# Shaping a minibinder against a Microbacteriaceae glyoxalase

Target, a glyoxalase from Microbacteriaceae (possibly one domain of it): MGSMKSPVRLTDLSELFGELDGHLPDGQVLGSNWSDWPEVMRLLALSGWTGTWLSDGAPLEVGDIDEPDRRDASFTVHPIPTVRVNFFLSDEVLFDIDRRELVDQVALDAICEVVARLGASLRKPVTISYEGNFDDVFLRYEPSVDEFTIRAMPMH

Starting design, an 85-residue minibinder: MAAVFREYRRIRAALPEPDRSEFFRLFLKRLRALPGDFPDPALERLERRLGSHAIPRFDRALAAEARERGGPYLSDEEIAEAYRQ

This is the structural model for those sequences.
Amino acid sequence: MGSMKSPVRLTDLSELFGELDGHLPDGQVLGSNWSDWPEVMRLLALSGWTGTWLSDGAPLEVGDIDEPDRRDASFTVHPIPTVRVNFFLSDEVLFDIDRRELVDQVALDAICEVVARLGASLRKPVTISYEGNFDDVFLRYEPSVDEFTIRAMPMH
Amino acid sequence: MAAVFREYRRIRAALPEPDRSEFFRLFLKRLRALPGDFPDPALERLERRLGSHAIPRFDRALAAEARERGGPYLSDEEIAEAYRQ
């Protein structure tokens, strides 16, 4: 009923981080725009991932997402109870994760599932970069081939 | 925590777009990173560009708040409640 994806291994990923790297790597759906947000919200709801909204204004409805004045909104979903994915309403689909929560392979698999579903639903690549440095990507999901790529660790 | 949010609102109100929205995002990231003490390159770049005297003290106040709590990270509910005040 479909092939199993090769998992991103926690051990390979964890070797990419040192003490000076931020705790909250930044995610981005490449080429996304305001018109992608209704599908993102639909996907999160259909996935059963509960969420919390933070906003300066009225609660957000799916039909309201196209309004520019909604840029000061964030919502957090938990693909599993111990892992957060924090979305920031923007002209791109932006999010972050907390790498301190990636304590085992189950936690990493949960992040990868969110990333893969975003990319597949929007048909756009999804990247996660070192915090504050969107050009410094360490994880990429490519929906056209349903594959993840990580930065290779130098090996002895 | 009320004093931290009062300072946040004052700074944010003085910012033009897109800096205002960027500061909102970076502020939430700083709250969610507590008690972490780490450089945030995006926040540092914003601070340098604005020349704001209040932003560096804001980070210091957050760090002091984290030490005072002495406990777990702020929950989503704690952040939401503090933000509404």

The site lies across the target's strands and nearby loops, where hydrophobic Leu54 and Phe88 sit among acidic Asp26, Asp56, Asp72, Asp96 and Glu131 and basic Arg84 and Arg100. The binder starts with helix 2 lying against it.

All structures and outcomes here are computed predictions, untested by experiment. Each mutant is made from the working design, the best so far, and compared with it. Residues are the binder's unless marked as the target's.

## The flanking loops and helix 5

A33W/D76T changes loop residue Ala33, which has a backbone hydrogen bond to target Arg100, and Asp76 in helix 5, which touches target Thr52 and Thr76 and hydrogen-bonds to target His78. Given these swaps, the mutant is expected to fall far short of the working design in binding. Trp33 rests on target His23 and Arg100, but both hydrogen bonds disappear, a possible cause that cannot be pinned on either swap.

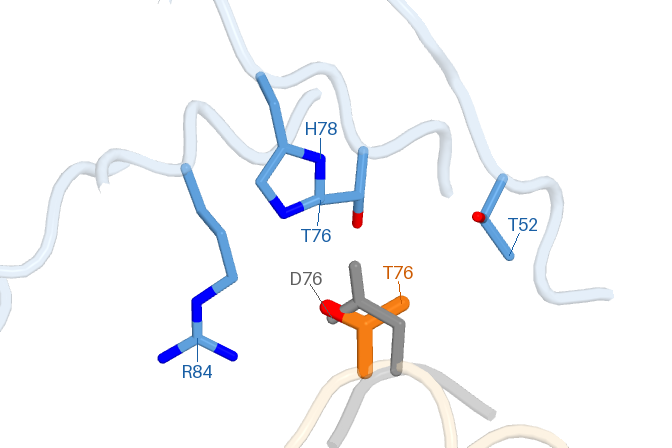
D76T near target Thr52, Thr76, His78 and Arg84, with the old side chain gray, the new one orange and target residues blue. The close-ups each come from a single predicted structure, whose polar contacts are dashed; a bond that most other predictions lack is treated as absent in the text.

P39L/Y83F alters Pro39, a loop residue without lasting target contact, and Tyr83 in helix 5, hydrogen-bonded to target Asp56. In predicted standing, this pair outperforms the working design and is kept. Phe83 lies against target Leu54 and Asp56, Leu39 stays free, and Phe38 reaches target Asp21. A less polar ring may suit the target leucine, though the loop swap could also be responsible.

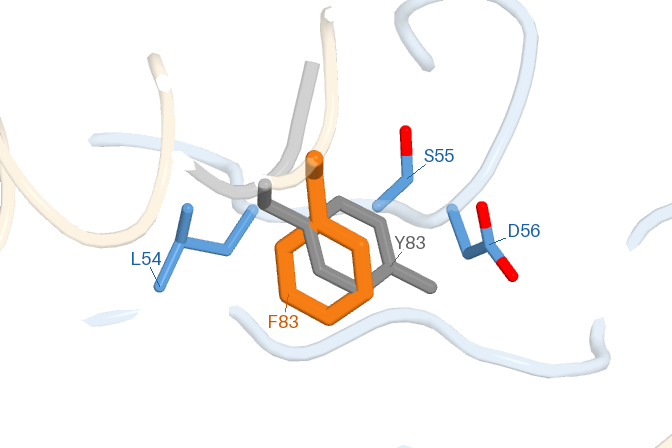
Y83F beside target Leu54, Ser55 and Asp56.

D40A removes a loop carboxylate close to the similarly charged target Glu131. It would seem that the swap leaves predicted affinity lower. Ala40 makes no lasting contact, Lys29 leaves target Phe88, and Arg32 loses its hydrogen bond to target Thr76. The aspartate may help shape the loop despite the apparent repulsion.

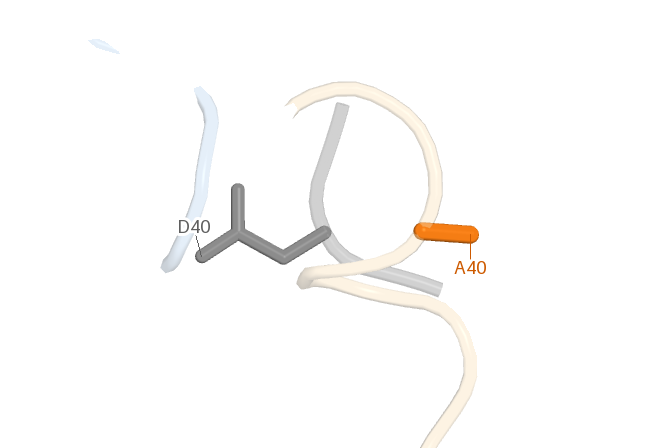
D40A, with the old binder laid onto the new pose and no target residue close enough to draw.

E17Y replaces a loop glutamate resting on target Arg71. Once it is introduced, the design becomes a far weaker binder in the prediction. The mutant cannot be placed reliably, so contacts offer no explanation.

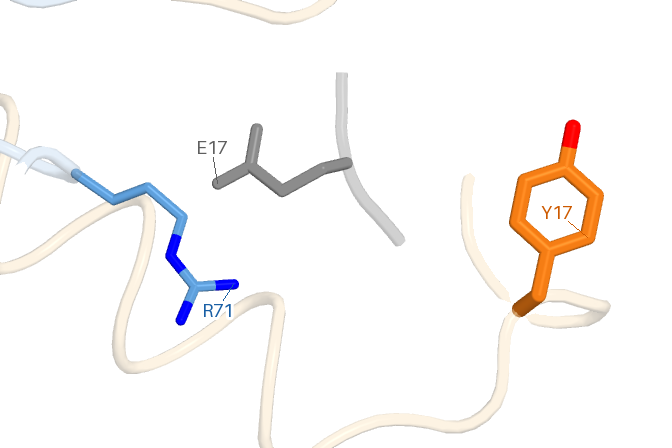
E17Y laid onto the earlier design's pose, beside target Arg71.

## Helix 2 and its surroundings

F24N/A42P/Y73F changes Phe24 in helix 2, lying on target Asp72, Ala73 and Ser74; Ala42 in helix 3, grazing target Gly132; and loop residue Tyr73, against target Arg100. Given these swaps, binding is expected to fall well below the working design's. Asn24 hydrogen-bonds to the backbone of target Asp72 but covers less surface, while Pro42 and Phe73 hold no contact. Lost aromatic packing is a plausible cause, though no swap is isolated.

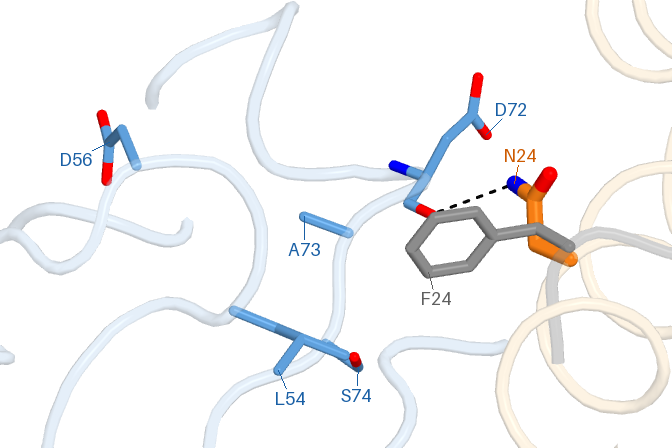
F24N among target Leu54, Asp56, Asp72, Ala73 and Ser74.

R32Y replaces a helix 2 arginine that hydrogen-bonds to target Thr76, touches target Asn86, neighbors target Arg84 and has a backbone hydrogen bond to target Arg100. Set against the working design, it is predicted to underperform by a wide margin. Tyr32 keeps the backbone bond and rests on target Arg84 and Asn86, but the bond to target Thr76 goes, as does Lys29's salt bridge to target Glu131. A rigid ring may unsettle the neighboring lysine.

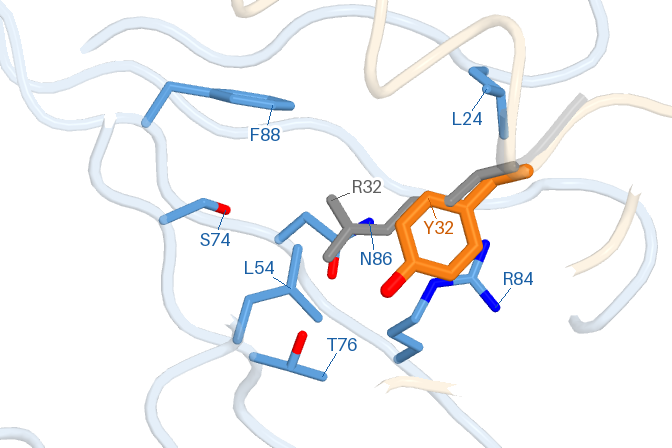
R32Y among target Ser74, Thr76, Arg84, Asn86 and Phe88.

A33G/P41A/Y73N alters Ala33, now on target Leu24; Pro41 in helix 3, brushing target Glu131 to Asn133; and Tyr73, on target Arg100. These swaps appear to leave computed affinity lower. Gly33 and Asn73 only skim the target, and Ala41 has no stable contact. Thinner packing or a looser backbone could explain it.

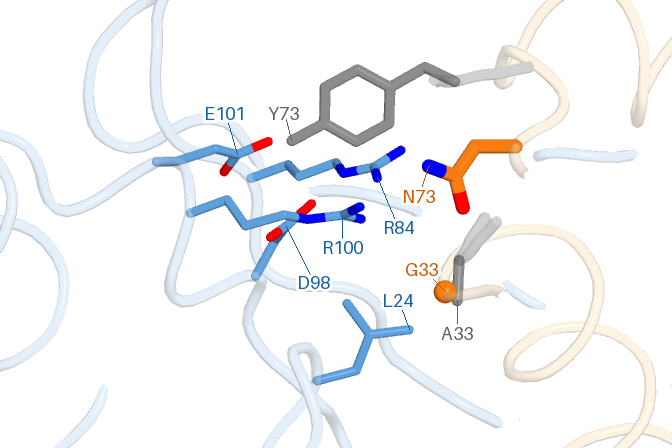
Y73N and A33G near target Leu24, Arg84, Asp98, Arg100 and Glu101.

R12Y/K29M removes two positive charges. Arg12 in helix 1 forms salt bridges with target Asp56 and Asp72, while Lys29 in helix 2 pairs with target Asp26, Asp96 and Glu131 and hydrogen-bonds to the backbone of target Leu24. With both swaps in, modelled binding becomes far weaker. No dependable pose emerges, perhaps because neutral side chains cannot compensate those acids.

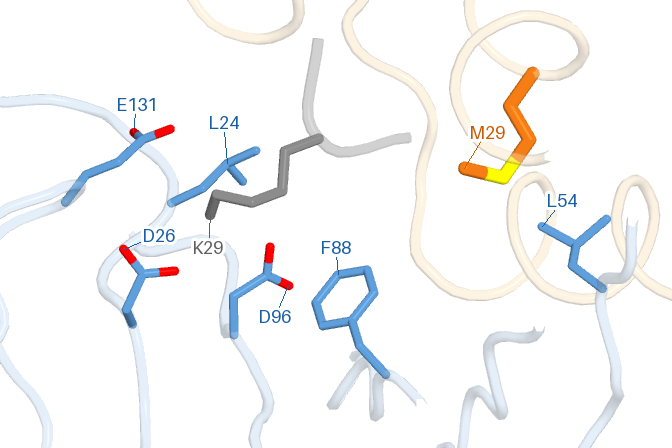
K29M laid onto the earlier design's pose, near target Leu24, Asp26, Asp96 and Glu131.

R25M/D76Y changes Arg25 in helix 2, which pairs with target Asp26 and lies on target Phe88, and Asp76, now paired with target Arg84. Given this combination, the mutant is expected to trail the working design badly. Met25 still touches target Phe88, and Tyr76 meets target Leu54, Thr76 and Arg84. Packing seems a poor substitute for the salt bridges, though their separate worth is unknown.

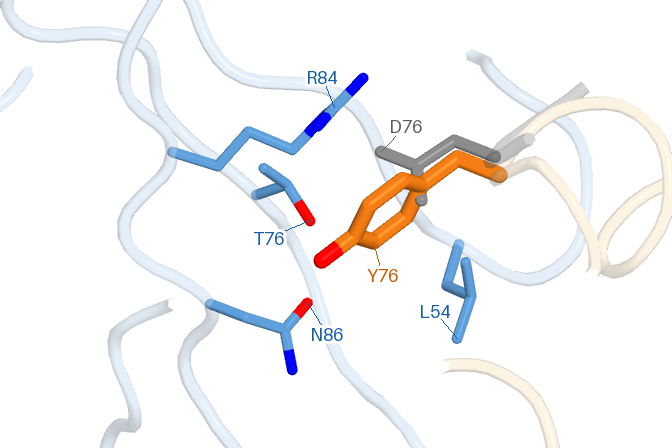
D76Y beside target Leu54, Thr76, Arg84 and Asn86.

## The loop after helix 2, and helix 4

L34P/G36S/F38P changes loop residues Leu34, grazing target Arg100; Gly36, without lasting contact; and Phe38, on target Asp21, Gly22 and Glu131. In predicted standing, the set outperforms the working design and is carried forward. Pro34 settles on target His23 and Arg100, Ser36 stays free, and Pro38 only skims the target. Unchanged Asp37 now touches target Gly22 and hydrogen-bonds to target His23, including its backbone. The prolines may stiffen the loop in a helpful shape, but no single swap can be credited.

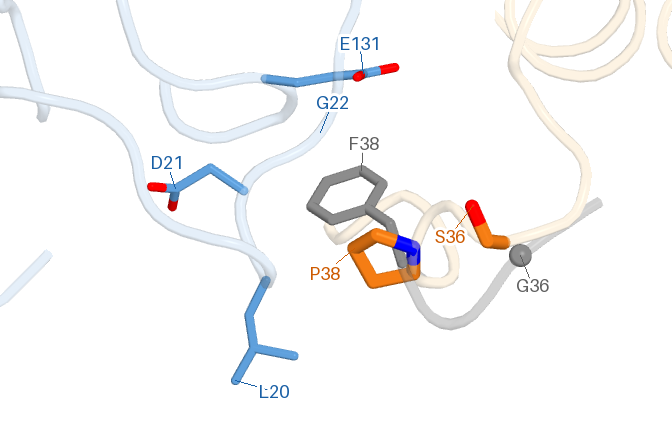
F38P and G36S near target Leu20, Asp21, Gly22 and Glu131.

F58L replaces a helix 4 residue with no persistent target contact. It would seem to leave predicted affinity higher, and it joins the working design. Leu58 also stays off the target, and Asp40 comes near the similarly charged target Asp26. The contacts do not explain the gain.

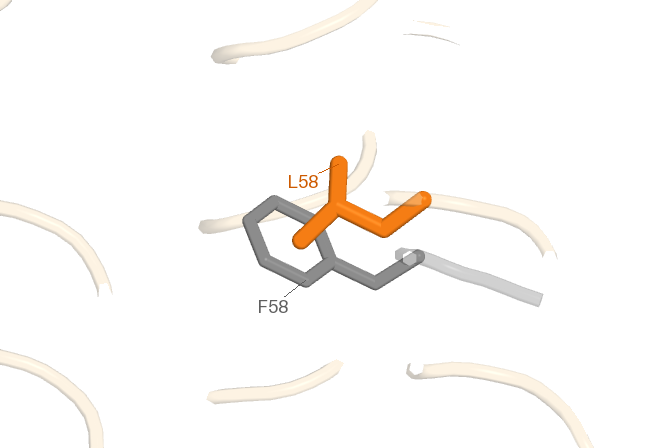
F58L, with no target residue near enough to draw.

## Around the target's acidic patches

R20Y/F24H/Y73D changes Arg20 in helix 2, grazing target Asp72; Phe24, on target Asp72 and Ala73; and Tyr73, now just brushing target Arg100. Once these are introduced, the design becomes a weaker binder in the prediction. Tyr20 and Asp73 remain marginal, while His24 hydrogen-bonds to target Ser74 and the backbone of target Asp72. However, Arg9 loses a salt bridge to target Asp56 and Leu28 leaves target Leu54, which may outweigh the new polar contacts.

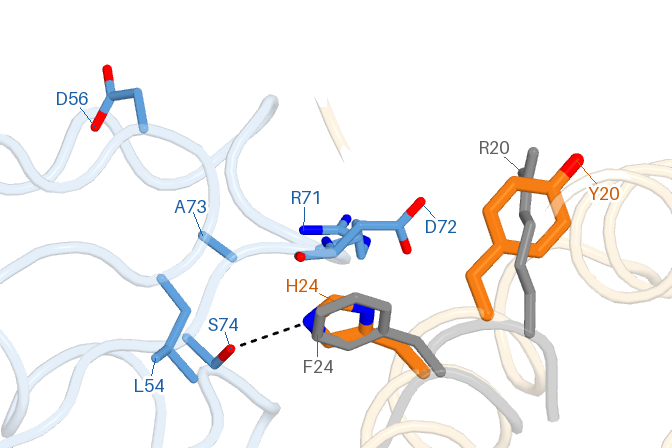
F24H and R20Y near target Arg71, Asp72, Ala73 and Ser74.

R25G/R32F replaces Arg25, paired with target Asp26 and now lying along target Phe88, Leu94 and Phe134, and Arg32, contacting target Asn86 and Arg100. Given these swaps, binding is expected to fall far short of the working design's. The mutant has no reliable placement. Glycine gives up the side chain and may destabilize helix 2, while phenylalanine may share tyrosine's difficulty at position 32.

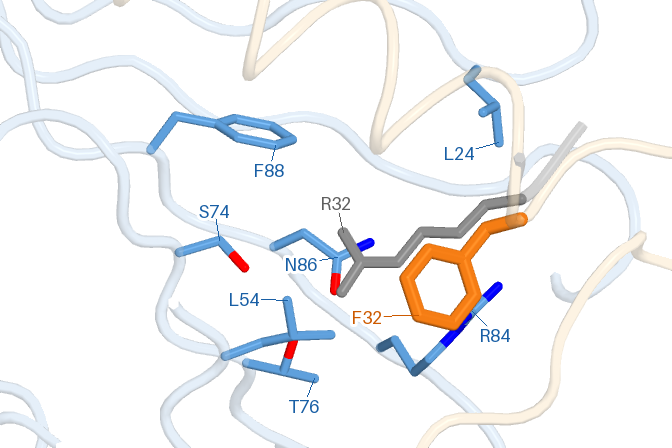
R32F laid onto the earlier design's pose, near target Thr76, Arg84, Asn86 and Phe88.

R12K/P38Y/A80E alters Arg12, paired with target Asp72; Pro38, skimming target Leu20; and Ala80 in helix 5, skimming target Leu54. Against the working design, this set is predicted to underperform greatly. Its pose is uncertain, so lysine's shorter reach, a changed loop and a charge beside the target's Leu54 are only candidate causes.

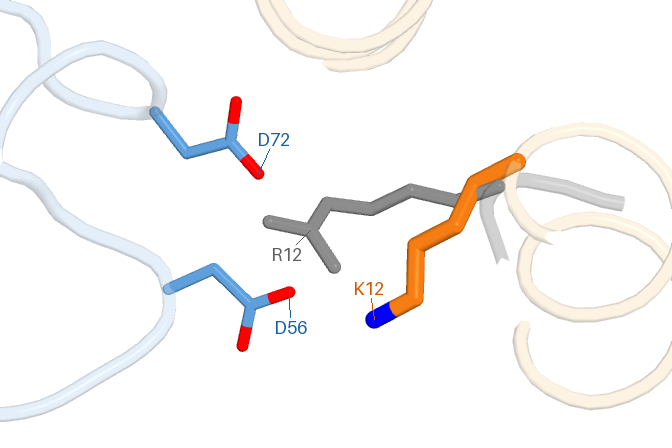
R12K laid onto the earlier design's pose, beside target Asp56 and Asp72.

K29I changes only the lysine held among target Asp26, Asp96 and Glu131. The swap appears to leave computed affinity far lower. Ile29 finds no lasting contact and the binder adopts another pose, suggesting that the lysine's charge and reach anchor helix 2.

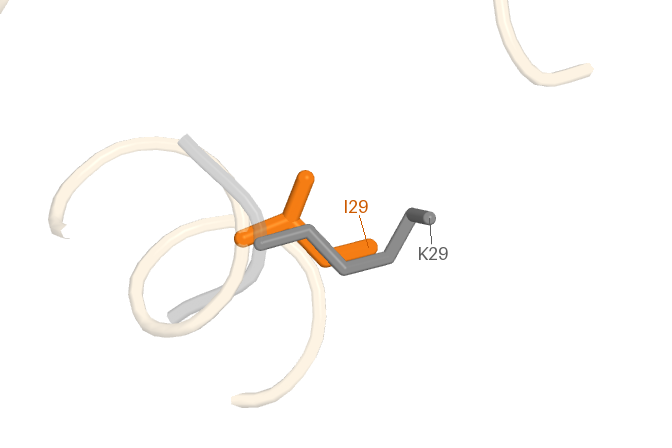
K29I, with the old binder laid onto the new pose and no target residue within drawing range.

P34L/D40A/E65A changes Pro34, on target His23 and Arg100; Asp40, near target Asp26 and Glu131; and Glu65 in helix 4, without stable contact. With these in place, modelled binding becomes far weaker. None of the new residues holds the target, and Asp37 lets go of target Gly22 and His23. This fits a loop-shaping role for Pro34, although D40A was already unfavorable alone.

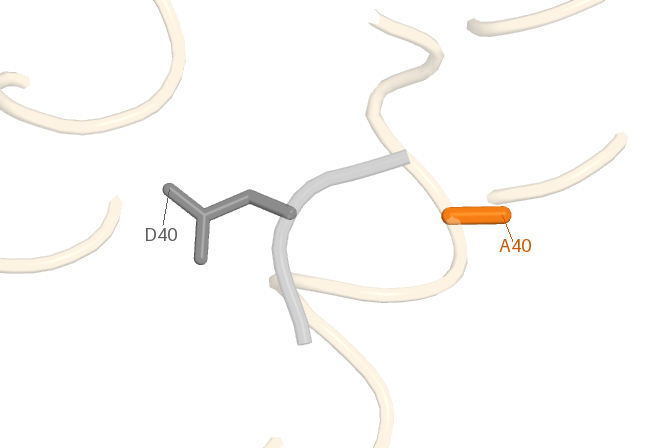
D40A in this mutant, with the old binder laid onto the new pose and no target residue close enough to show.

R9M/E17I/D76N neutralizes Arg9 in helix 1, paired with target Asp56; Glu17, now near target Asp72; and Asp76, paired with target Arg84. Given these swaps, the mutant is expected to bind far less well than the working design. Met9 and Ile17 make no lasting contact, while Asn76 hydrogen-bonds to target Thr76. The lost salt bridges probably contribute, and replacing Glu17 may too.

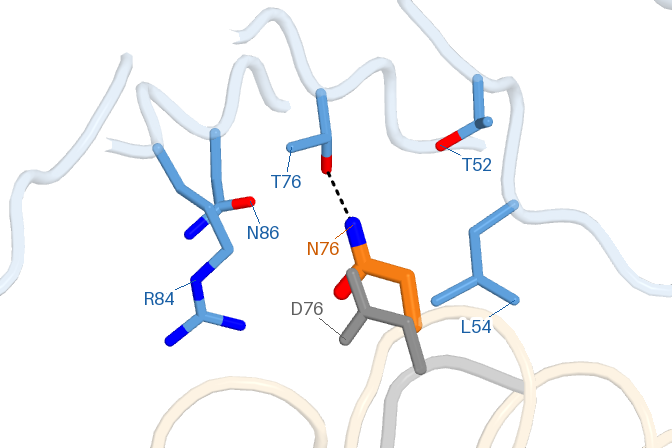
D76N among target Thr52, Leu54, Thr76, Arg84 and Asn86.

## The whole interface

The best design carries L34P/G36S/F38P/P39L/F58L/Y83F. It is predicted to be far better than the start, with a confidently modelled interface.

Final design: MAAVFREYRRIRAALPEPDRSEFFRLFLKRLRAPPSDPLDPALERLERRLGSHAIPRLDRALAAEARERGGPYLSDEEIAEAFRQ

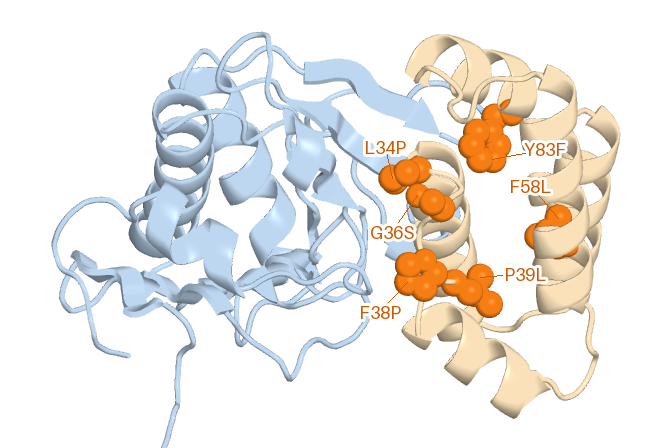
The final complex, with the target pale blue, the binder pale orange and side chains that differ from the start as orange spheres.

The predictions favor long, positive side chains facing the target's acids: Lys29 at target Asp26, Asp96 and Glu131 and, on evidence from combined swaps, Arg25 at target Asp26, Arg12 at target Asp72 and Arg9 at target Asp56. They also favor arginine at position 32 and an acid at 76, opposite target Arg84.

The preferred packing comes from Phe24 over target Asp72 and Ala73, hydrophobic Leu28, Ile79 and Phe83 around target Leu54, and a proline-containing loop that presents Pro34 and Asp37 to target His23. The predictions argue against neutralizing salt bridges, putting a ring at position 32 or making position 24 polar. They also favor keeping Glu17 and Asp40, even though both sit near like charges.